# Tuning a nanobody against the Paenibacillus arginine repressor

The target is the arginine repressor from Paenibacillus.

Target sequence: MHKENGPKSRAVRKRQEALVDLILGGKYNSQQAILDALKEKEKSLDEEFGISQSTLSRDLQVLKIDKSPEGFYVVSSNLEEERMGAALDGLLALANAKAHHPVDFTCITCDEGYEKLIAKGIRGKYKEKVLATICDSGTVVIMHSSSIQGLF

Starting nanobody, numbered sequentially along the chain: DVQLVESGGGLVHPGGSLRLSCAASGRTFSIRFIGWFRQAPGKDREFVAAISWRLGLIYYADSVQGRFTISRDNDKNSVYLQMNSLKPEDTAVYYCAALTYLSSVRDSSGYAYWGRGTQVTVSS

Modelled complex:
């Protein structure tokens, strides 16, 4: 039997997720209103968040939840941008993504029906130097590194 | 990408009931809420109900509170809208939509993914 997460870290994530979802779905004009609503949702969620006023205040600061000009608590656009940026960074790392610069294009024209054979041959010959090929009636467009420039 | 498919629409008498289904597929891990919206001809798209994907928090529009019930089947990645005590004013195309960003559940402009809709007609 192994332990994947500490109970404290997991409980904090669940509490903060619930708080965000609560704010997205409702209109609250005070921290007490948020606290009351969270406590009411504990029954329906089969969860015990154990949140105090001071914990709520810290969570609101961490999650960048502030009052709008209309007087209701909202998630600020800065938090959304940070979450989107972090999600992208994580995805790039997970996918082992690599950027390629500079990239050139070579367009080859041919008789119709030979496009895919030519593209396959080019990929086999130049391998990782060819990033992509696009075939269209009588045309092969090759996206490639500069190092094979002029070989065609 | 999240794909959403609605079903269960139809013609029903006033006071009758319908059950709408929304089946989600694709990158469902990115979903925060599934919301139901409706649009009658010549009117703006209107929020009906929403349920949070992971936690099951539920929200209703005032006009449907007590008549409609939203639920989720975790095993089937599906969300249901039980519509009871239907009125002619409920006649609309009903859409399910997925909220993946941190915007208000009630604001249709924050939903990135939409189904094609299912017609609900309440008429004698």
């Amino acid at each position: 039997m192994h332990k994947e997460n500490g109970p404290k870290s997991r409980a904090v994530r669940k509490r903060q997720e619930a708080l965000v979802d609560l704010i997205l779905g409702g209109k609250y004009n005070s921290q007490q209103a948020i606290l009351d609503a969270l406590k009411e949702k504990e029954k329906s969620l089969d969860e015990e968040f154990g949140i105090s006023q001071s914990t709520l205040s810290r969570d609101l600061q961490v999650l960048k939840i502030d009052k709008s000009p209309e007087g209701f608590y909202v998630v600020s656009s800065n938090l959304e941008e940070e979450r989107m940026g972090a999600a992208l960074d994580g995805l790039l790392a997970l996918a082992n993504a690599k950027a390629h610069h500079p990239v050139d294009f070579t367009c080859i024209t041919c008789d119709e029906g030979y496009e895919k054979l030519i593209a396959k041959g080019i990929r086999g010959k130049y391998k990782e130097k060819v990033l992509a090929t696009i075939c269209d009636s009588g045309t092969v467009v090759i996206m490639h590194s500069s190092s094979i420039q002029g070989l065609f | 990408d999240v794909q959403l498919v609605e079903s269960g629409g139809g013609l029903v008498h006033p006071g009758g009931s319908l059950r709408l289904s929304c089946a989600a597929s694709g990158r469902t891990f990115s979903i925060r809420f599934i919301g139901w919206f409706r649009q009658a001809p010549g009117k703006d798209r209107e929020f009906v109900a929403a349920i949070s994907w992971r936690l099951g928090l539920i929200y209703y529009a005032d006009s449907v509170q007590g008549r409609f019930t939203i639920s989720r089947d975790n095993d089937k990645n599906s969300v249901y809208l039980q519509m009871n005590s239907l009125k002619p004013e409920d006649t609309a195309v009903y859409y399910c939509a997925a909220l993946t960003y941190l915007s208000s559940v009630r604001d249709s402009s924050g939903y990135a993914y939409w189904g094609r809709g299912t017609q609900v007609t309440v008429s004698s």

Every structure and binding outcome here is a computed prediction, not a laboratory measurement.

## 1. S103R

The nanobody's Ser103, in CDR3, only grazes the target's Leu24. Replacing it with arginine is predicted to be beneficial, and this variant becomes the incumbent, the design on which further mutations are made. Arg103 forms a salt bridge with target Glu80, so the gain probably comes from reaching a charged partner that serine cannot.

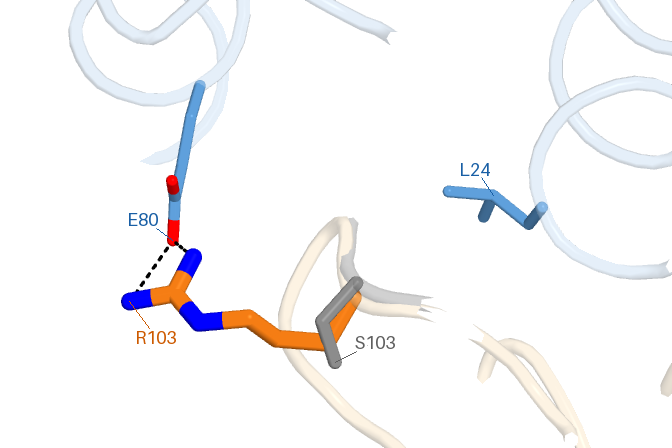
S103R near target Leu24 and Glu80, with the old side chain in gray, the new one in orange and target residues in blue. The close-ups each come from a single predicted structure, whose polar contacts are dashed; the description keeps to bonds found in a majority of the models.

## 2. L55I

In CDR2, Leu55 rests against the target's helical residues Lys14, Glu17, Ala18 and Leu45. Its isomer isoleucine is predicted to be beneficial and is carried forward. Ile55 keeps all these partners except Leu45. Elsewhere, the nanobody's Ser52 and Tyr101 gain contacts with target Asp21 and Ala86, respectively, although Arg103 nears the target's like-charged Arg83. Branching closer to the backbone may seat the loop better, but the local contacts alone do not explain the gain.

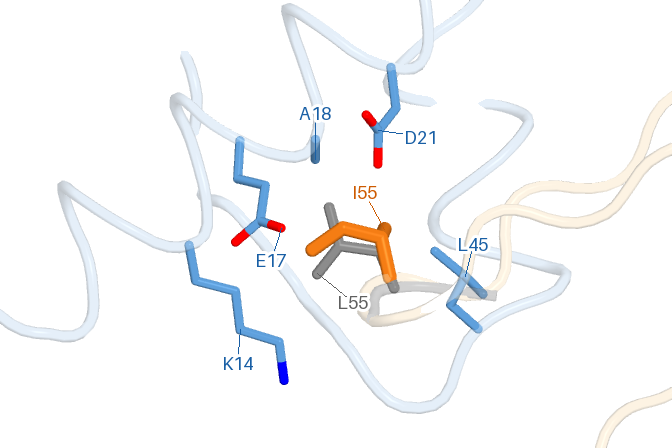
L55I among target Lys14, Glu17, Ala18 and Leu45, with the old binder laid onto the new pose.

## 3. L57F

Leu57, also in CDR2, touches the target's Asp21, Leu22 and Lys41. Phenylalanine here is predicted to be beneficial, so the incumbent now carries S103R+L55I+L57F. The ring retains those contacts and adds Ala18, Leu38, Leu45 and Phe49. It likely fills a mostly hydrophobic patch that leucine only partly covers. The nanobody's Ser52 also gains a hydrogen bond to Asp21, while CDR3 gives up some packing and its unfavorable approach to target Arg83.

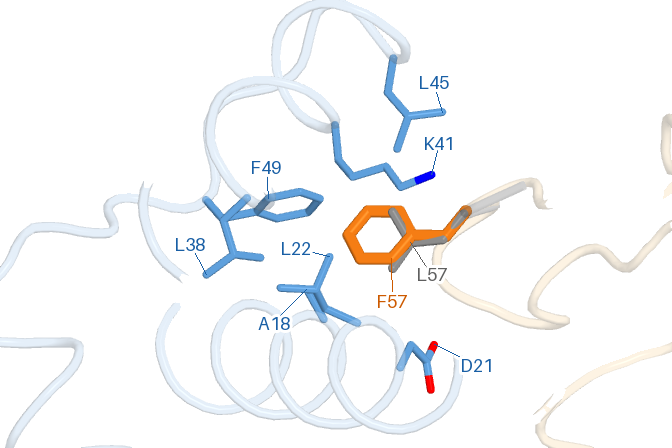
L57F with target Ala18, Leu22, Leu38, Lys41, Leu45 and Phe49.

## 4. Y59Q

This variant puts glutamine in place of CDR2's Tyr59, which lies against target Gly25 and Lys41. The mutation is predicted to be strongly deleterious, and the incumbent stands. No reliable binding pose emerges, so there are no new contacts to inspect. The smaller, neutral amide may offer nothing to replace the ring's packing.

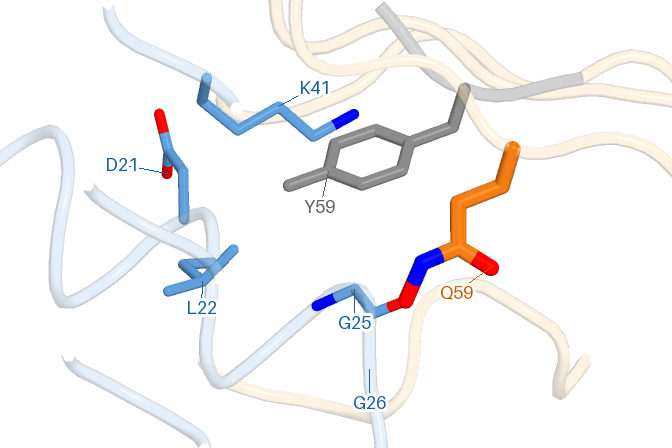
Y59Q near target Leu22, Gly25 and Lys41.

## 5. R32K

Arg32 in CDR1 makes a salt bridge with the target's Asp21. Swapping it for lysine is predicted to be neutral, and arginine stays. Lys32 makes the same bridge, suggesting that the positive charge matters more than the group carrying it.

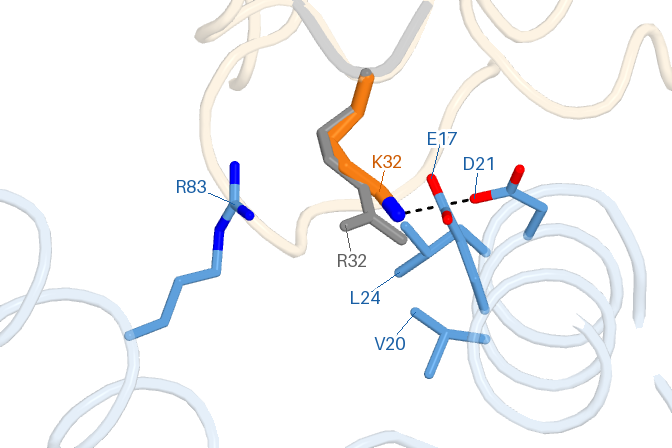
R32K near target Glu17, Asp21 and Arg83, with the old binder laid onto the new pose.

## 6. F57K

Here lysine replaces the nanobody's Phe57, whose partners include target Leu22, Leu38, Lys41, Leu45 and Phe49. The predicted effect is severely deleterious, and the variant is dropped. It cannot be placed on the target with confidence. A plausible cause is the cost of burying a charge among hydrophobic side chains, next to the already positive Lys41.

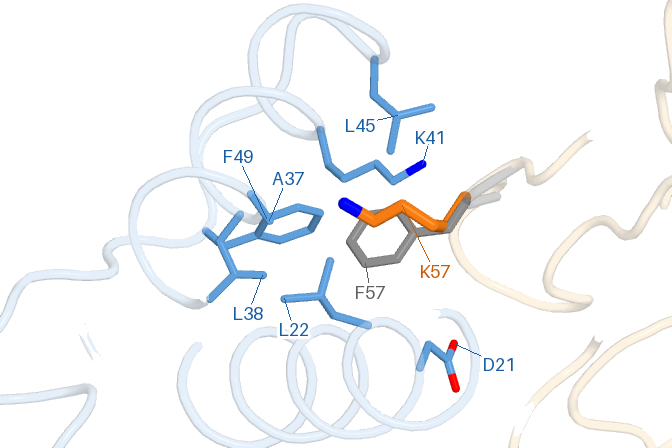
F57K laid onto the earlier design's pose, near target Leu22, Leu38, Lys41 and Phe49.

## 7. F33L

CDR1's Phe33 sits against target Asp21 and Leu24. Leucine in its place is predicted to be deleterious, so phenylalanine remains. Leu33 loses Leu24 and only brushes Asp21, and the hydrogen bond from the nanobody's Ser52 to Asp21 disappears. Hydrophobicity alone seems insufficient without the ring's reach and broad face.

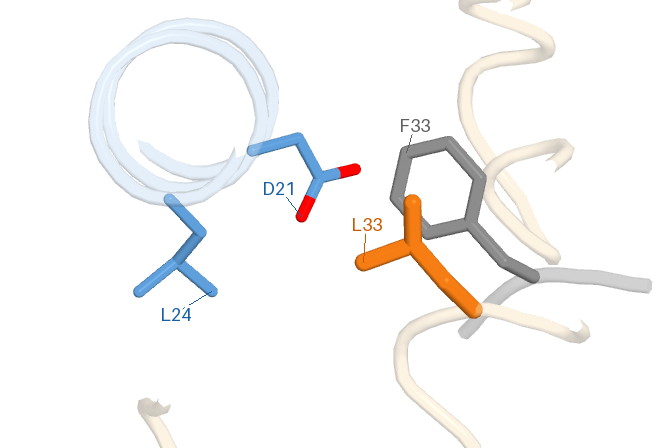
F33L beside target Asp21 and Leu24.

## 8. F57I

The nanobody's Phe57, spread across the target's hydrophobic patch, now changes to isoleucine. This is predicted to be deleterious and is not kept. Ile57 reaches only target Ala18 and Lys41, and a new hydrogen bond from Tyr59 to the backbone of target Leu22 does not make up the difference. Like leucine, isoleucine appears too small to cover the patch.

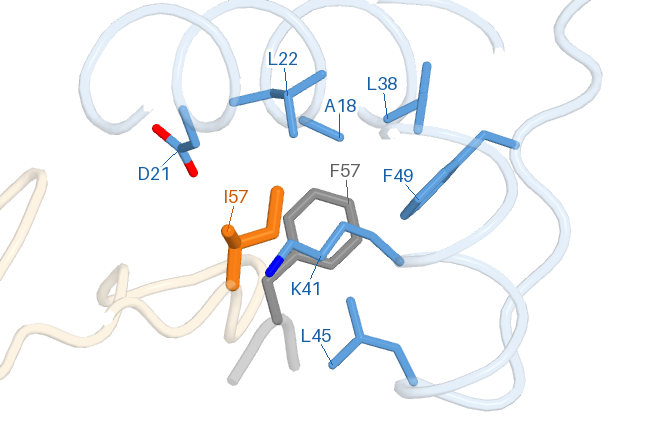
F57I with target Ala18, Leu22, Leu38, Lys41, Leu45 and Phe49.

## 9. S104L

Ser104 in CDR3 makes only glancing contact with target Leu24. A change to leucine is predicted to be neutral, leaving the incumbent in place. Leu104 likewise just skims Leu24, so its extra hydrophobic surface presumably finds little to bury itself against.

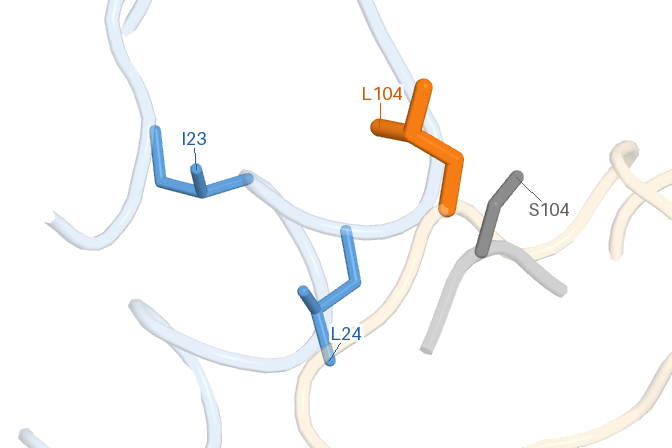
S104L near target Ile23 and Leu24.

## 10. Y59E

Glutamate replaces the nanobody's Tyr59, removing the ring that meets target Gly25 and Lys41. The prediction is neutral, and tyrosine is retained. Glu59 still touches Gly25 and forms a salt bridge with Lys41. Since the similarly shaped but uncharged glutamine fares so poorly, the charge probably compensates for the lost ring.

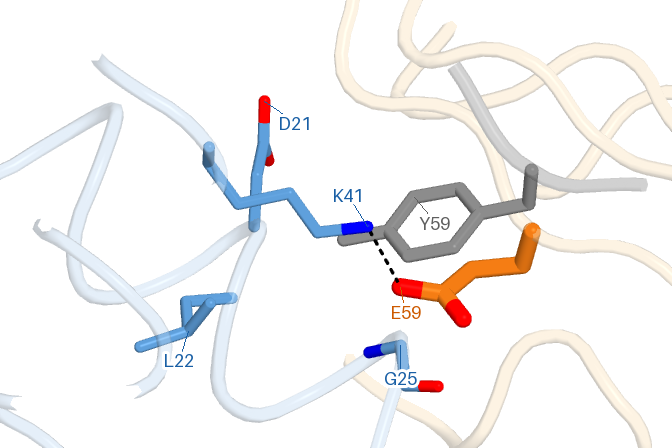
Y59E beside target Gly25 and Lys41.

## 11. R54H

Arg54 in CDR2 lies along the target's Glu17 and forms a salt bridge with it. Histidine is predicted to be neutral here and is not adopted. His54 stays against Glu17 and hydrogen-bonds to it, which apparently serves about as well as the salt bridge.

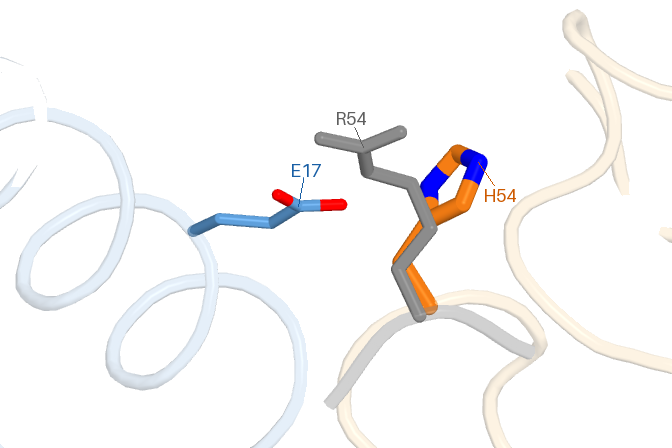
R54H next to target Glu17.

## 12. I55T

In the incumbent, Ile55 contacts target Lys14, Glu17, Ala18 and Phe49. Mutation to threonine is predicted to make little difference, so isoleucine stays. Thr55 touches Glu17 and Asp21 and hydrogen-bonds to the latter, while the nanobody's Ser52 and Phe57 each lose some packing. The new bond may offset these losses. Threonine also shares isoleucine's branching at the beta carbon, which may suit this loop.

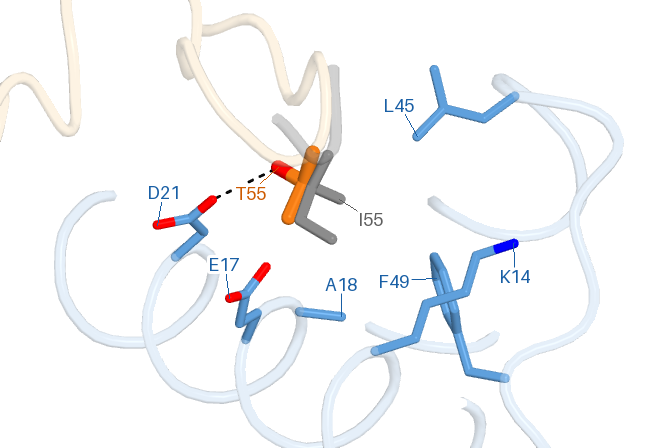
I55T among target Lys14, Glu17, Ala18, Asp21 and Phe49.

## 13. S52K

CDR2's Ser52 nestles against target Asp21 and hydrogen-bonds to it. Lysine at this position is predicted to be strongly deleterious and is discarded. Lys52 forms salt bridges with target Glu17 and Asp21, and Arg32 gains one with Glu17. However, the pose shifts: the nanobody's Phe33 loses its packing against Leu24, and Arg54 and Ile55 lose theirs against Glu17. The long side chain likely pries apart a close fit, at a cost the new charge pairs cannot repay.

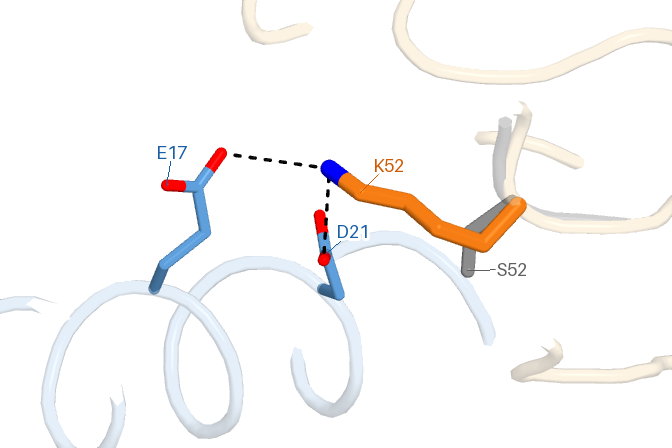
S52K beside target Glu17 and Asp21, with the old binder laid onto the new pose.

## 14. S104D

Aspartate takes the place of the nanobody's Ser104, which lightly brushes target Leu24. The variant is predicted to be neutral, and the incumbent is unchanged. Asp104 hardly engages Leu24 either, though nearby Leu102 picks up a contact with target Val20. With both leucine and aspartate tolerated, this side chain seems to contribute little.

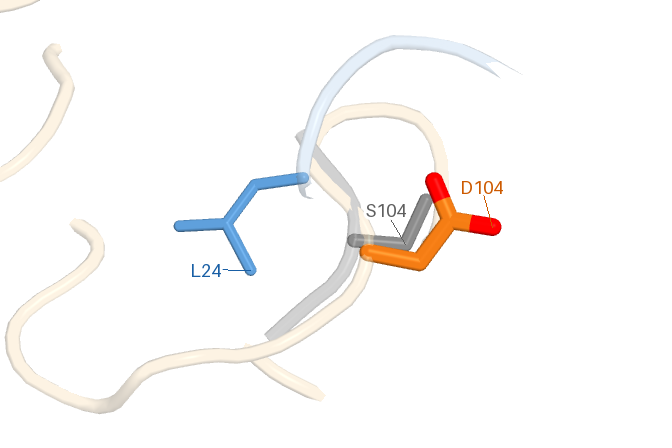
S104D near target Leu24.

## 15. Y59N

The nanobody's Tyr59, in contact with target Gly25 and Lys41, becomes asparagine. A strongly deleterious effect is predicted, and tyrosine stays. Asn59 hydrogen-bonds to the backbone of Gly25 but misses Lys41, and the pose moves. CDR1 gains contacts, while Ser52, Arg54 and Ile55 in CDR2 lose packing. Position 59 may need to hold Lys41, by ring or by charge, to keep the loop seated.

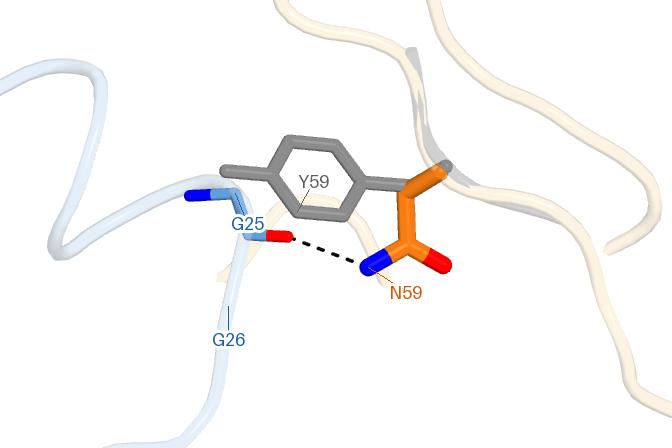
Y59N beside target Gly25 and Gly26, with the old binder laid onto the new pose.

## 16. S52R

Arginine replaces the nanobody's Ser52, a hydrogen-bond partner of target Asp21. This mutation is predicted to be highly deleterious and is set aside. No dependable pose is found. As with lysine, the likeliest explanation is too little room, despite the complementary charge.

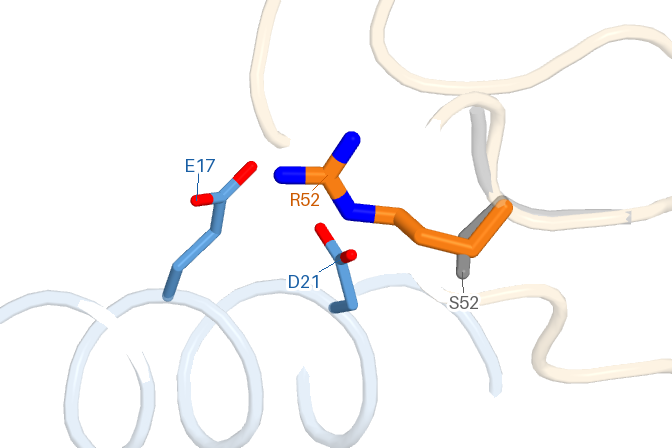
S52R laid onto the earlier design's pose, near target Glu17 and Asp21.

## The resulting design and what this target wants

The best design is S103R+L55I+L57F, which has a confidently modelled interface and is predicted to bind far better than the starting nanobody.

Final sequence: DVQLVESGGGLVHPGGSLRLSCAASGRTFSIRFIGWFRQAPGKDREFVAAISWRIGFIYYADSVQGRFTISRDNDKNSVYLQMNSLKPEDTAVYYCAALTYLRSVRDSSGYAYWGRGTQVTVSS

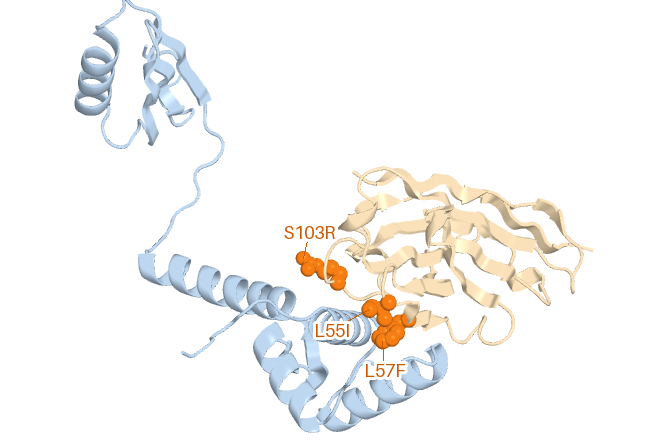
The whole final complex, with the target in pale blue, the nanobody in pale orange and the side chains of S103R+L55I+L57F as orange spheres.

The predictions favor a CDR2 fitted closely to the target's helices. Position 57 does best with an aromatic ring spanning target Ala18, Leu22, Leu38, Leu45 and Phe49. Position 52 favors a small hydrogen-bond donor facing Asp21, position 55 a beta-branched residue, and position 59 a tyrosine or glutamate that engages Lys41. Arginine or histidine at 54 pairs with Glu17.

In CDR1, the modelled interface uses a positive charge at 32 for target Asp21 and prefers phenylalanine at 33, against Asp21 and Leu24. In CDR3, arginine is favored at 103, where it ends up hydrogen-bonded to target Asn78 and paired with Glu81 rather than Glu80. The nanobody's Leu102 and Val105 both contact Leu24, the latter also through a backbone hydrogen bond, though neither is tested by mutation. Position 104 appears tolerant.

The predictions argue against long, positive side chains at 52, lysine or smaller aliphatic residues at 57, leucine at 33 and neutral amides at 59. They favor a new salt bridge only where it leaves the surrounding fit intact.